Varying a minibinder against a capsid protein

A phenylalanine on a strand near the end of the target chain offers a flat, oily ring to any protein that settles beside it. The target is a capsid protein, or possibly one domain of it, and the binder is a helical miniprotein of 86 residues.

Target sequence: MIDKRLLTDTVTVSLAGEKDKWGKITYKEPFEIKFVRFDRSSIDKTTNTQSLTNITRNKSGTLFIYPKFNNVVVVDDSWLQANIKDKHGDYKVISFETNYFGNKVFSYELTVI

Starting binder sequence: SMDEERNEELKPVTRELLSLGRGVIANYKASRAAGDKRQAAKDRKSAIKMRDFARDFAEGLNEPEFADLKRQVEAVLRELEALLAQ

Computed backbone of the complex, before any changes:
């Protein structure tokens, strides 16, 4: 269920580090971001019985980060393949968009799976 | 409490949204009035994005302490909708 109140989510972010020799992603020290908005499409459908299509459980979501709250956070390409963890599970950042108004970043919008 | 901390953090974000939204409105009106089609197209894209943010914030500002901010966000939203309909 989507929370009607803005900025109620807290997530833990682990940025992707160097891959090892075998191509496995390692992760940097996790850090917490409070007061984000995390819209989770699969959670919105959890009341579905899923008797018909259970094998393609969709964990996609959109994470909104507002630099005004998190002014030490700059989202860039180093966030690709990062792990995002909340109380419902782990997600991987596959892309992001930066929302500018004028010369200021208002928000980052991250697509996660 | 977490709710009190969250509410205090939400106020400055909402005020920033209002400031930026009013600026987007002014910029789009100006570029249209000047007949600058390239700039007006860019400003229209910003207005569309700001409308969507204003709608999201209006829907999320539900506690009584936000009534005044919510009203201001709704005013920005309505002005953007009217401007984009022209």
């Amino acid at each position: 269920m989507i929370d009607k109140r803005l900025l109620t989510d807290t997530v833990t972010v682990s940025l992707a580090g160097e891959k090892d020799k075998w191509g496995k992603i390692t992760y940097k020290e996790p850090f917490e971001i409070k007061f984000v908005r995390f819209d989770r499409s699969s959670i919105d459908k959890t009341t579905n019985t899923q008797s018909l299509t259970n094998i393609t459980r969709n964990k996609s979501g959109t994470l909104f980060i507002y630099p005004k709250f998190n002014n030490v956070v700059v989202v860039d390409d180093s966030w690709l393949q990062a792990n995002i963890k909340d109380k419902h599970g782990d997600y991987k950042v596959i892309s992001f968009e930066t929302n500018y108004f004028g010369n200021k970043v208002f928000s980052y919008e991250l697509t996660v799976i | 409490s977490m709710d009190e901390e969250r509410n205090e953090e939400l106020k400055p974000v909402t005020r920033e949204l209002l400031s930026l939204g009013r600026g987007v409105i002014a910029n789009y009106k100006a570029s249209r009035a000047a007949g600058d089609k390239r700039q007006a197209a860019k400003d229209r894209k910003s207005a569309i994005k700001m409308r969507d943010f204003a709608r999201d914030f209006a829907e999320g500002l539900n506690e009584p302490e936000f009534a005044d901010l919510k009203r201001q966000v709704e005013a920005v939203l309505r002005e953007l909708e009217a401007l984009l309909a022209q």

That phenylalanine is target F106. All structures here, and all verdicts on whether a change strengthens, weakens or maintains binding, come from computation rather than experiment. Each step alters the parent, meaning the best design so far, and is compared with it. Only a superior variant passes its changes on. The starting design cannot be placed reliably on the target, so its contacts are unknown.

The first step is S46->N in the binder's second helix, where the serine has no known partner. The change is predicted to impair binding. Asparagine is larger than serine and a poor helix former, but the variant's placement is also uncertain, so no contact explains the result.

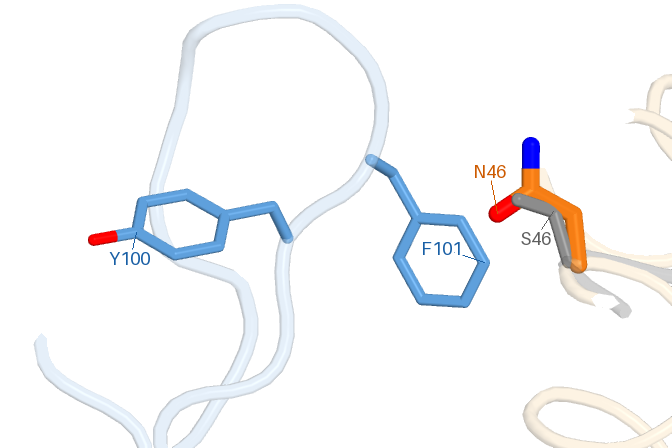
Binder S46->N near target Y100 and F101, with the old side chain gray, the new one orange and the target's residues blue. Each close-up shows one of several predicted models, with close polar atoms joined by dashes; only those that persist from model to model count as bonds in the text.

Step 2 makes F57->I in the same helix, replacing a ring whose contacts are undetermined. The variant is inferior by the score. Isoleucine offers less hydrophobic surface, though without a dependable model of the complex that is only a possible cause.

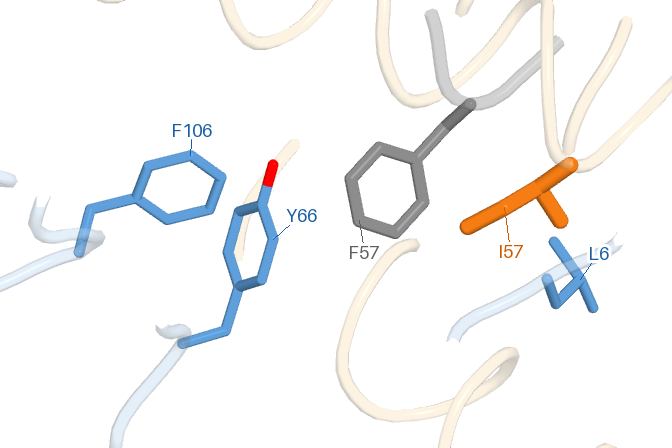
Binder F57->I beside target L6, Y66 and F106.

In step 3, M50->D puts an acid in the second helix in place of a methionine with no assigned contacts. This is predicted to be harmful. The binder's position remains unresolved, and one can only suggest that aspartate's charge or its poor fit in helices is to blame.

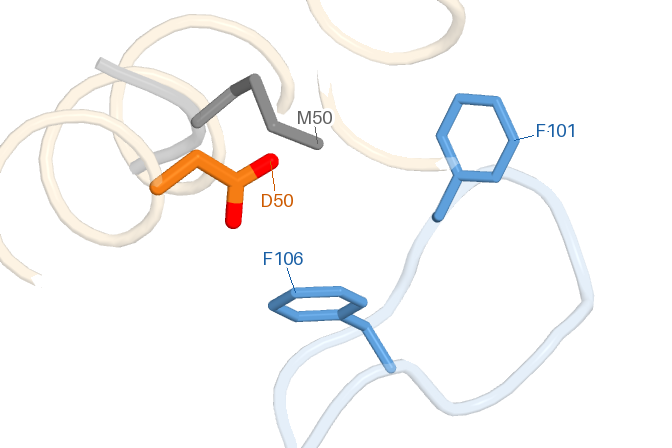
Binder M50->D with target F101 and F106.

Step 4 pairs L10->R in the first helix with E63->Q in a binder loop. What either old residue touches is unknown. Together they are predicted to impair binding. No trustworthy arrangement emerges, and the effect of adding a positive charge cannot be separated from that of removing a negative one.

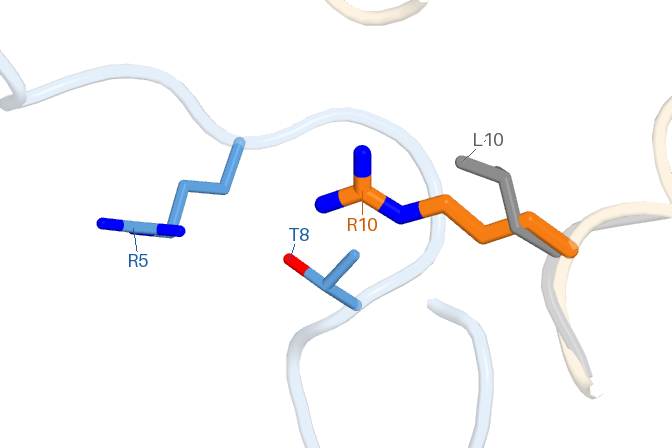
Binder L10->R near target R5 and T8, with the old binder laid onto the new pose.

Step 5 changes that loop glutamate alone, E63->Y, again with no known contacts to go on. By the score, the tyrosine variant is inferior. It has no settled place on the target either, which leaves the loss unexplained and the starting design still the parent.

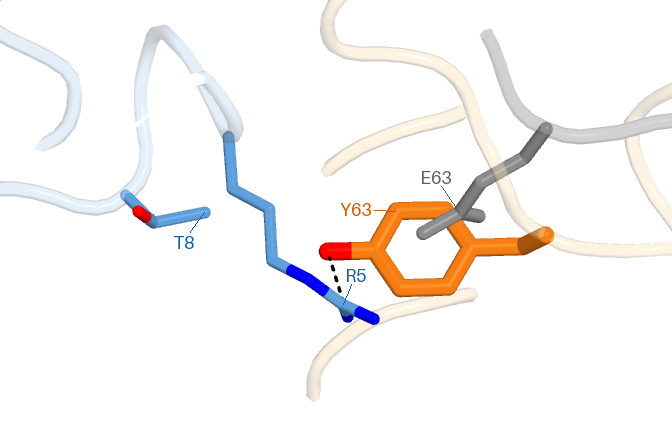
Binder E63->Y alongside target R5 and T8.

Step 6 makes E9->V in the first helix, where the glutamate's partners are likewise unknown. The change is predicted to improve binding greatly. The binder now takes up a definite position, with its V9 resting against target F35. A small hydrophobic group probably suits this aromatic surface better than a carboxylate, which is costly to strip of water. The variant with V9 becomes the parent.

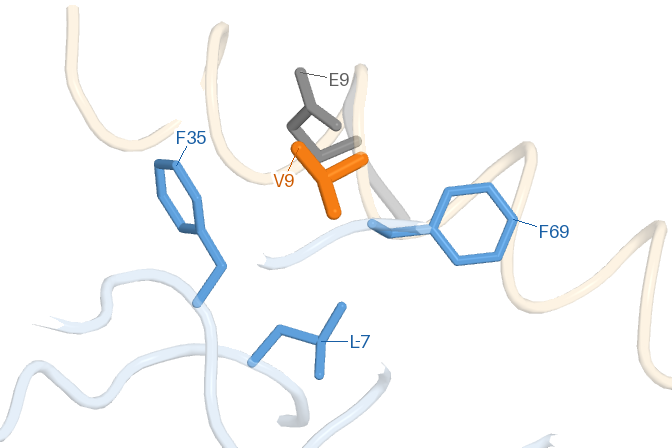
Binder E9->V among target L7, F35 and F69.

Step 7, E59->A, shortens a second-helix glutamate that only grazes target K4. The modelled interface deteriorates. Alanine grazes the same lysine, while binder K49 gains a salt bridge to target E97 and binder V13 loses contact with target Y66. That lost packing may matter, as may the removal of a negative charge near the lysine.

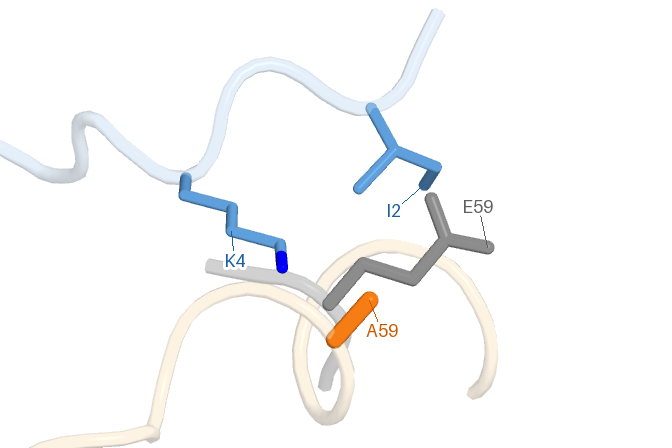
Binder E59->A next to target I2 and K4.

Step 8 combines D56->W in the second helix with E63->D in the loop. Binder D56 forms salt bridges with target K4 and R37 and a backbone hydrogen bond to that lysine, while binder E63 lies against target R5 and pairs with its charge. The combination is predicted to be harmful. Tryptophan leans on target L6 and R37, and the shorter loop acid makes no lasting contact. Binder F53 gains target Y66, but binder R6 and P12 lose packing. The broken charge pairs are a plausible cost, though neither change can be blamed alone.

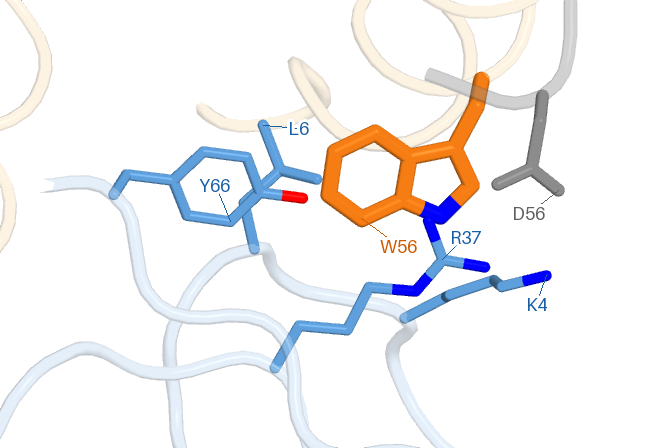
Binder D56->W with target K4, L6, R37 and Y66.

Step 9 joins V9->H to the loop change L61->F. In the parent, the valine sits against target F35 and the leucine just reaches target L6. This variant is inferior by the score. Histidine contacts target F35 and F69 and hydrogen bonds to the latter's backbone, and the new phenylalanine packs against target L6. These added contacts do not explain the decline. Partly burying a polar histidine could be costly, but so could enlarging the loop residue.

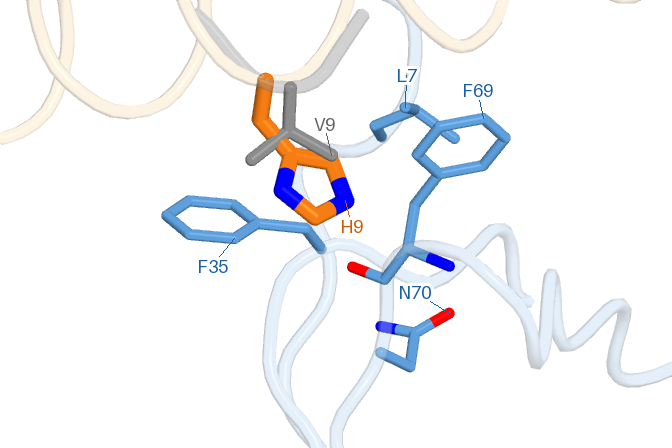
Binder V9->H amid target L7, F35, F69 and N70.

Step 10 makes E5->W early in the first helix, where the glutamate lies along target F35. The modelled interface deteriorates sharply. Tryptophan touches target T8 and F35 and hydrogen bonds to the backbone of target L6 and L7. Meanwhile binder R6 loses its hydrogen bond to the target L6 backbone and its contact with target L7, and binder D3 loses a salt bridge to target R5. The bulky ring seems to win its contacts at its neighbours' expense.

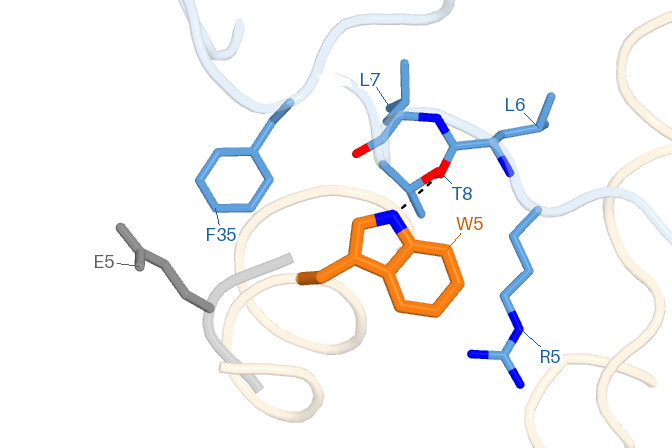
Binder E5->W beside target R5, L6, L7, T8 and F35.

In step 11, G60->D adds a side chain at the end of the second helix, where glycine lightly brushes target K4, R5 and L6. This is predicted to impair binding severely. The binder can no longer be placed with any certainty. Although the nearby positive charges might seem to invite an acid, the helix probably passes too close to the target to accommodate one.

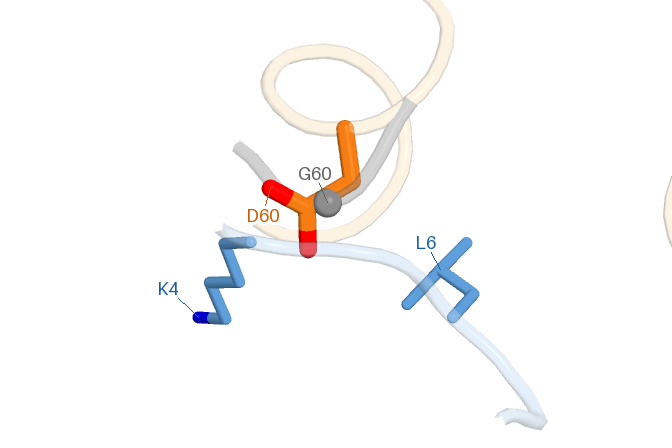
Binder G60->D close to target K4 and L6.

Step 12 is F57->V, at a second-helix ring that rests on target L6 in this parent. The variant is far inferior by the score. Valine still reaches that leucine, but binder V13 loses target Y66 and F106, and binder E16 also loses target F106. Since those losses fall on the other helix, the ring may help hold the helices in position in this parent.

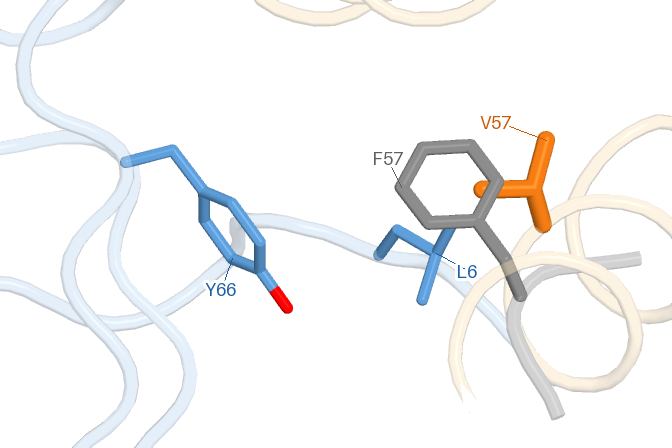
Binder F57->V with target L6 and Y66.

Step 13 makes E16->Y in the first helix and D52->R in the second. The glutamate forms a salt bridge with target K68 and touches target F69 and F106, while the aspartate has no consistent partner. The modelled interface improves greatly. Tyrosine packs against target K68, F69 and F106, and arginine forms a salt bridge with target E109. Among other shifts, binder K49 pairs with target E97 and binder V13 reaches target L7, while binder D3 parts from target R5. An aromatic ring among aromatics and a positive charge facing an acid both make chemical sense, but their shares are unknown. Both join V9 in the new parent.

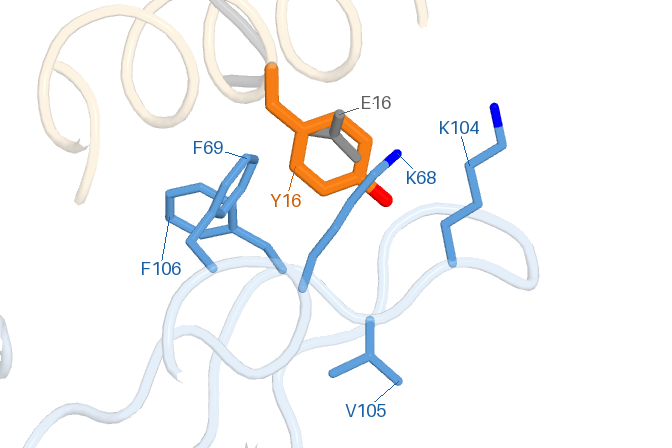
Binder E16->Y among target K68, F69, K104, V105 and F106.

Step 14, D56->M, replaces the second-helix aspartate that pairs with target K4 and R37. The change is predicted to be harmless, with no clear benefit. Methionine lies against target R37 and F64, so nonpolar packing may compensate for the lost salt bridges. Those bridges appear dispensable here, which cautions against blaming step 8 on their loss alone. The parent keeps D56.

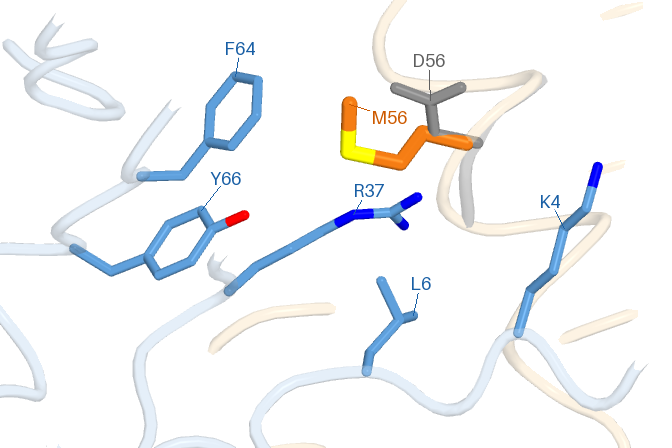
Binder D56->M near target K4, L6, R37, F64 and Y66.

Step 15 makes P12->G within the first helix, where proline contacts target F69. This is predicted to be helpful. Glycine hardly reaches that ring, so local packing does not account for the gain. Elsewhere, binder E63 gains a salt bridge to target R5, binder R6 comes near that same positive charge, and binder D56 loses its bridge to target K4. Proline interrupts a helix's hydrogen bonding, and removing it may let the helix settle more comfortably. G12 is carried forward.

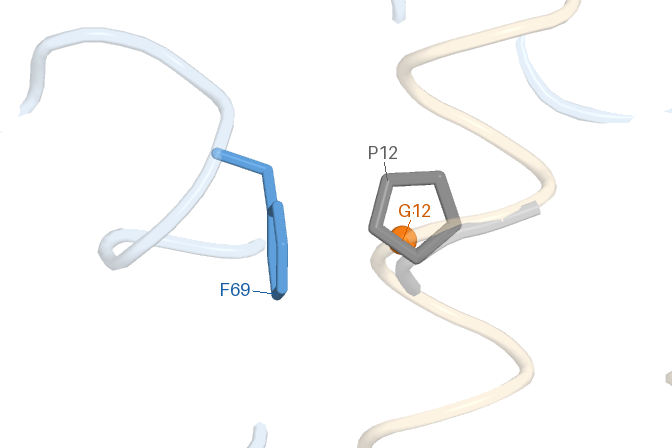
Binder P12->G opposite target F69.

Step 16, V13->L, enlarges a first-helix residue surrounded by target L7, Y66, F69 and F106. By the score, variant and parent are about level. Leucine meets the same partners, suggesting that this hydrophobic patch has room for a slightly larger side chain. Gains at binder R6 and N62 may offset packing lost at binder M2 and L20. The parent retains V13.

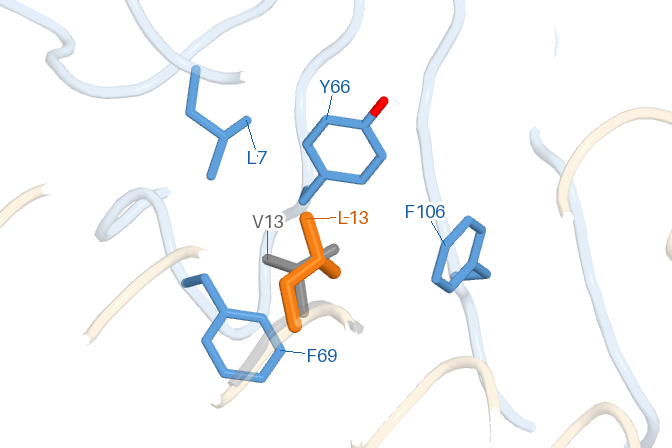
Binder V13->L amid target L7, Y66, F69 and F106.

Step 17 makes V9->F, where the binder's valine touches target F35. Predicted binding is essentially unchanged. The ring keeps that contact and extends to target L7, Y66, F69 and N70, yet the wider reach earns nothing. Set beside glutamate, and less conclusively histidine, this suggests that nonpolar character matters more here than size. Valine stays.

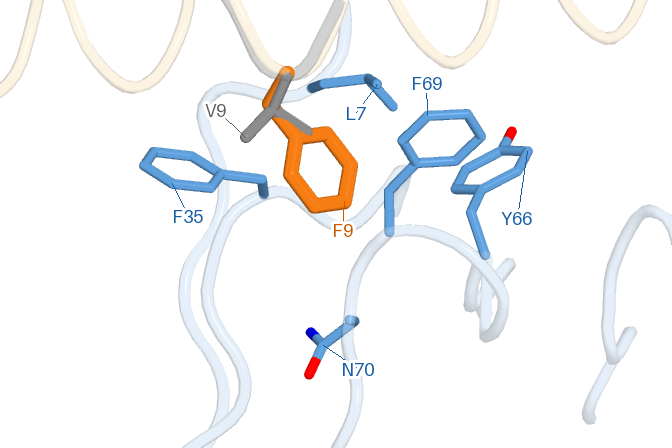
Binder V9->F with target L7, F35, Y66, F69 and N70.

Step 18 applies F57->V to the current parent, in which the ring contacts target L6, Y66 and F106. The modelled interface holds about steady. Valine only skims target L6, and binder L61 loses its contact with that leucine, so the contacts do not explain the tolerance. The same change is very costly in step 12, before the binder carries G12, Y16 and R52. Those residues may together secure the interface enough to make the ring less necessary. The parent keeps F57.

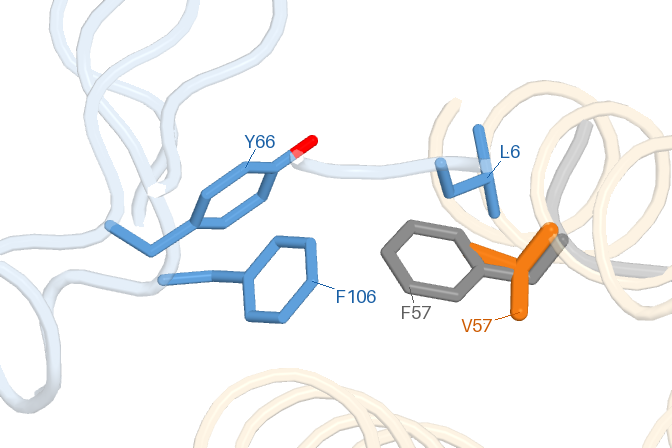
Binder F57->V beside target L6, Y66 and F106.

The best design of the series carries E9->V, P12->G, E16->Y and D52->R. It is far superior to the start by the score, and its interface is modelled with confidence.

Final binder sequence: SMDEERNEVLKGVTRYLLSLGRGVIANYKASRAAGDKRQAAKDRKSAIKMRRFARDFAEGLNEPEFADLKRQVEAVLRELEALLAQ

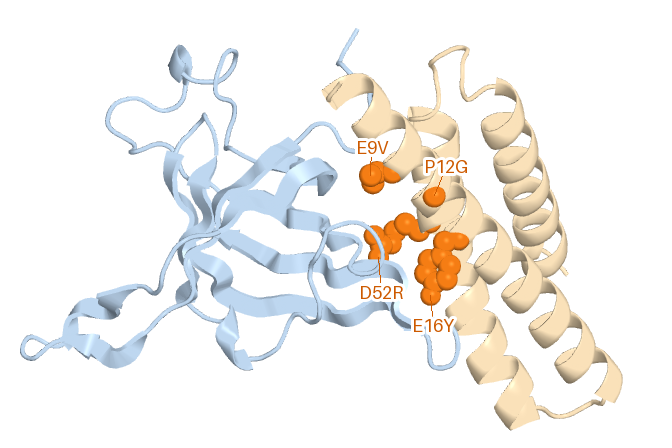
The whole final complex, with the target pale blue, the binder pale orange and side chains that differ from the start as orange spheres.

The predictions favor a binder that covers this target's aromatic surface with hydrophobic side chains. On the first helix, that means valine or phenylalanine at position 9 against target F35, and valine or leucine at 13 against target L7, Y66, F69 and F106. Binder L17, L20, V24, M50 and F53 extend the cover over target F101 and F106, while binder L10, F57 and L61 gather around target L6. Tyrosine at binder position 16, by target F69 and F106, is favored jointly with arginine at 52, facing target E109. Other complementary charges border the patch, with binder K49, D56 and E63 meeting target E97, R37 and R5 respectively, although methionine serves about as well at 56.

In the binder, the predictions argue against glutamate at position 9, tryptophan at 5, alanine at 59 and aspartate in place of the close-lying G60, and they prefer glycine to proline at 12. Phenylalanine is the safer choice at 57, since a smaller side chain is predicted to be tolerated only once the rest of the interface has improved.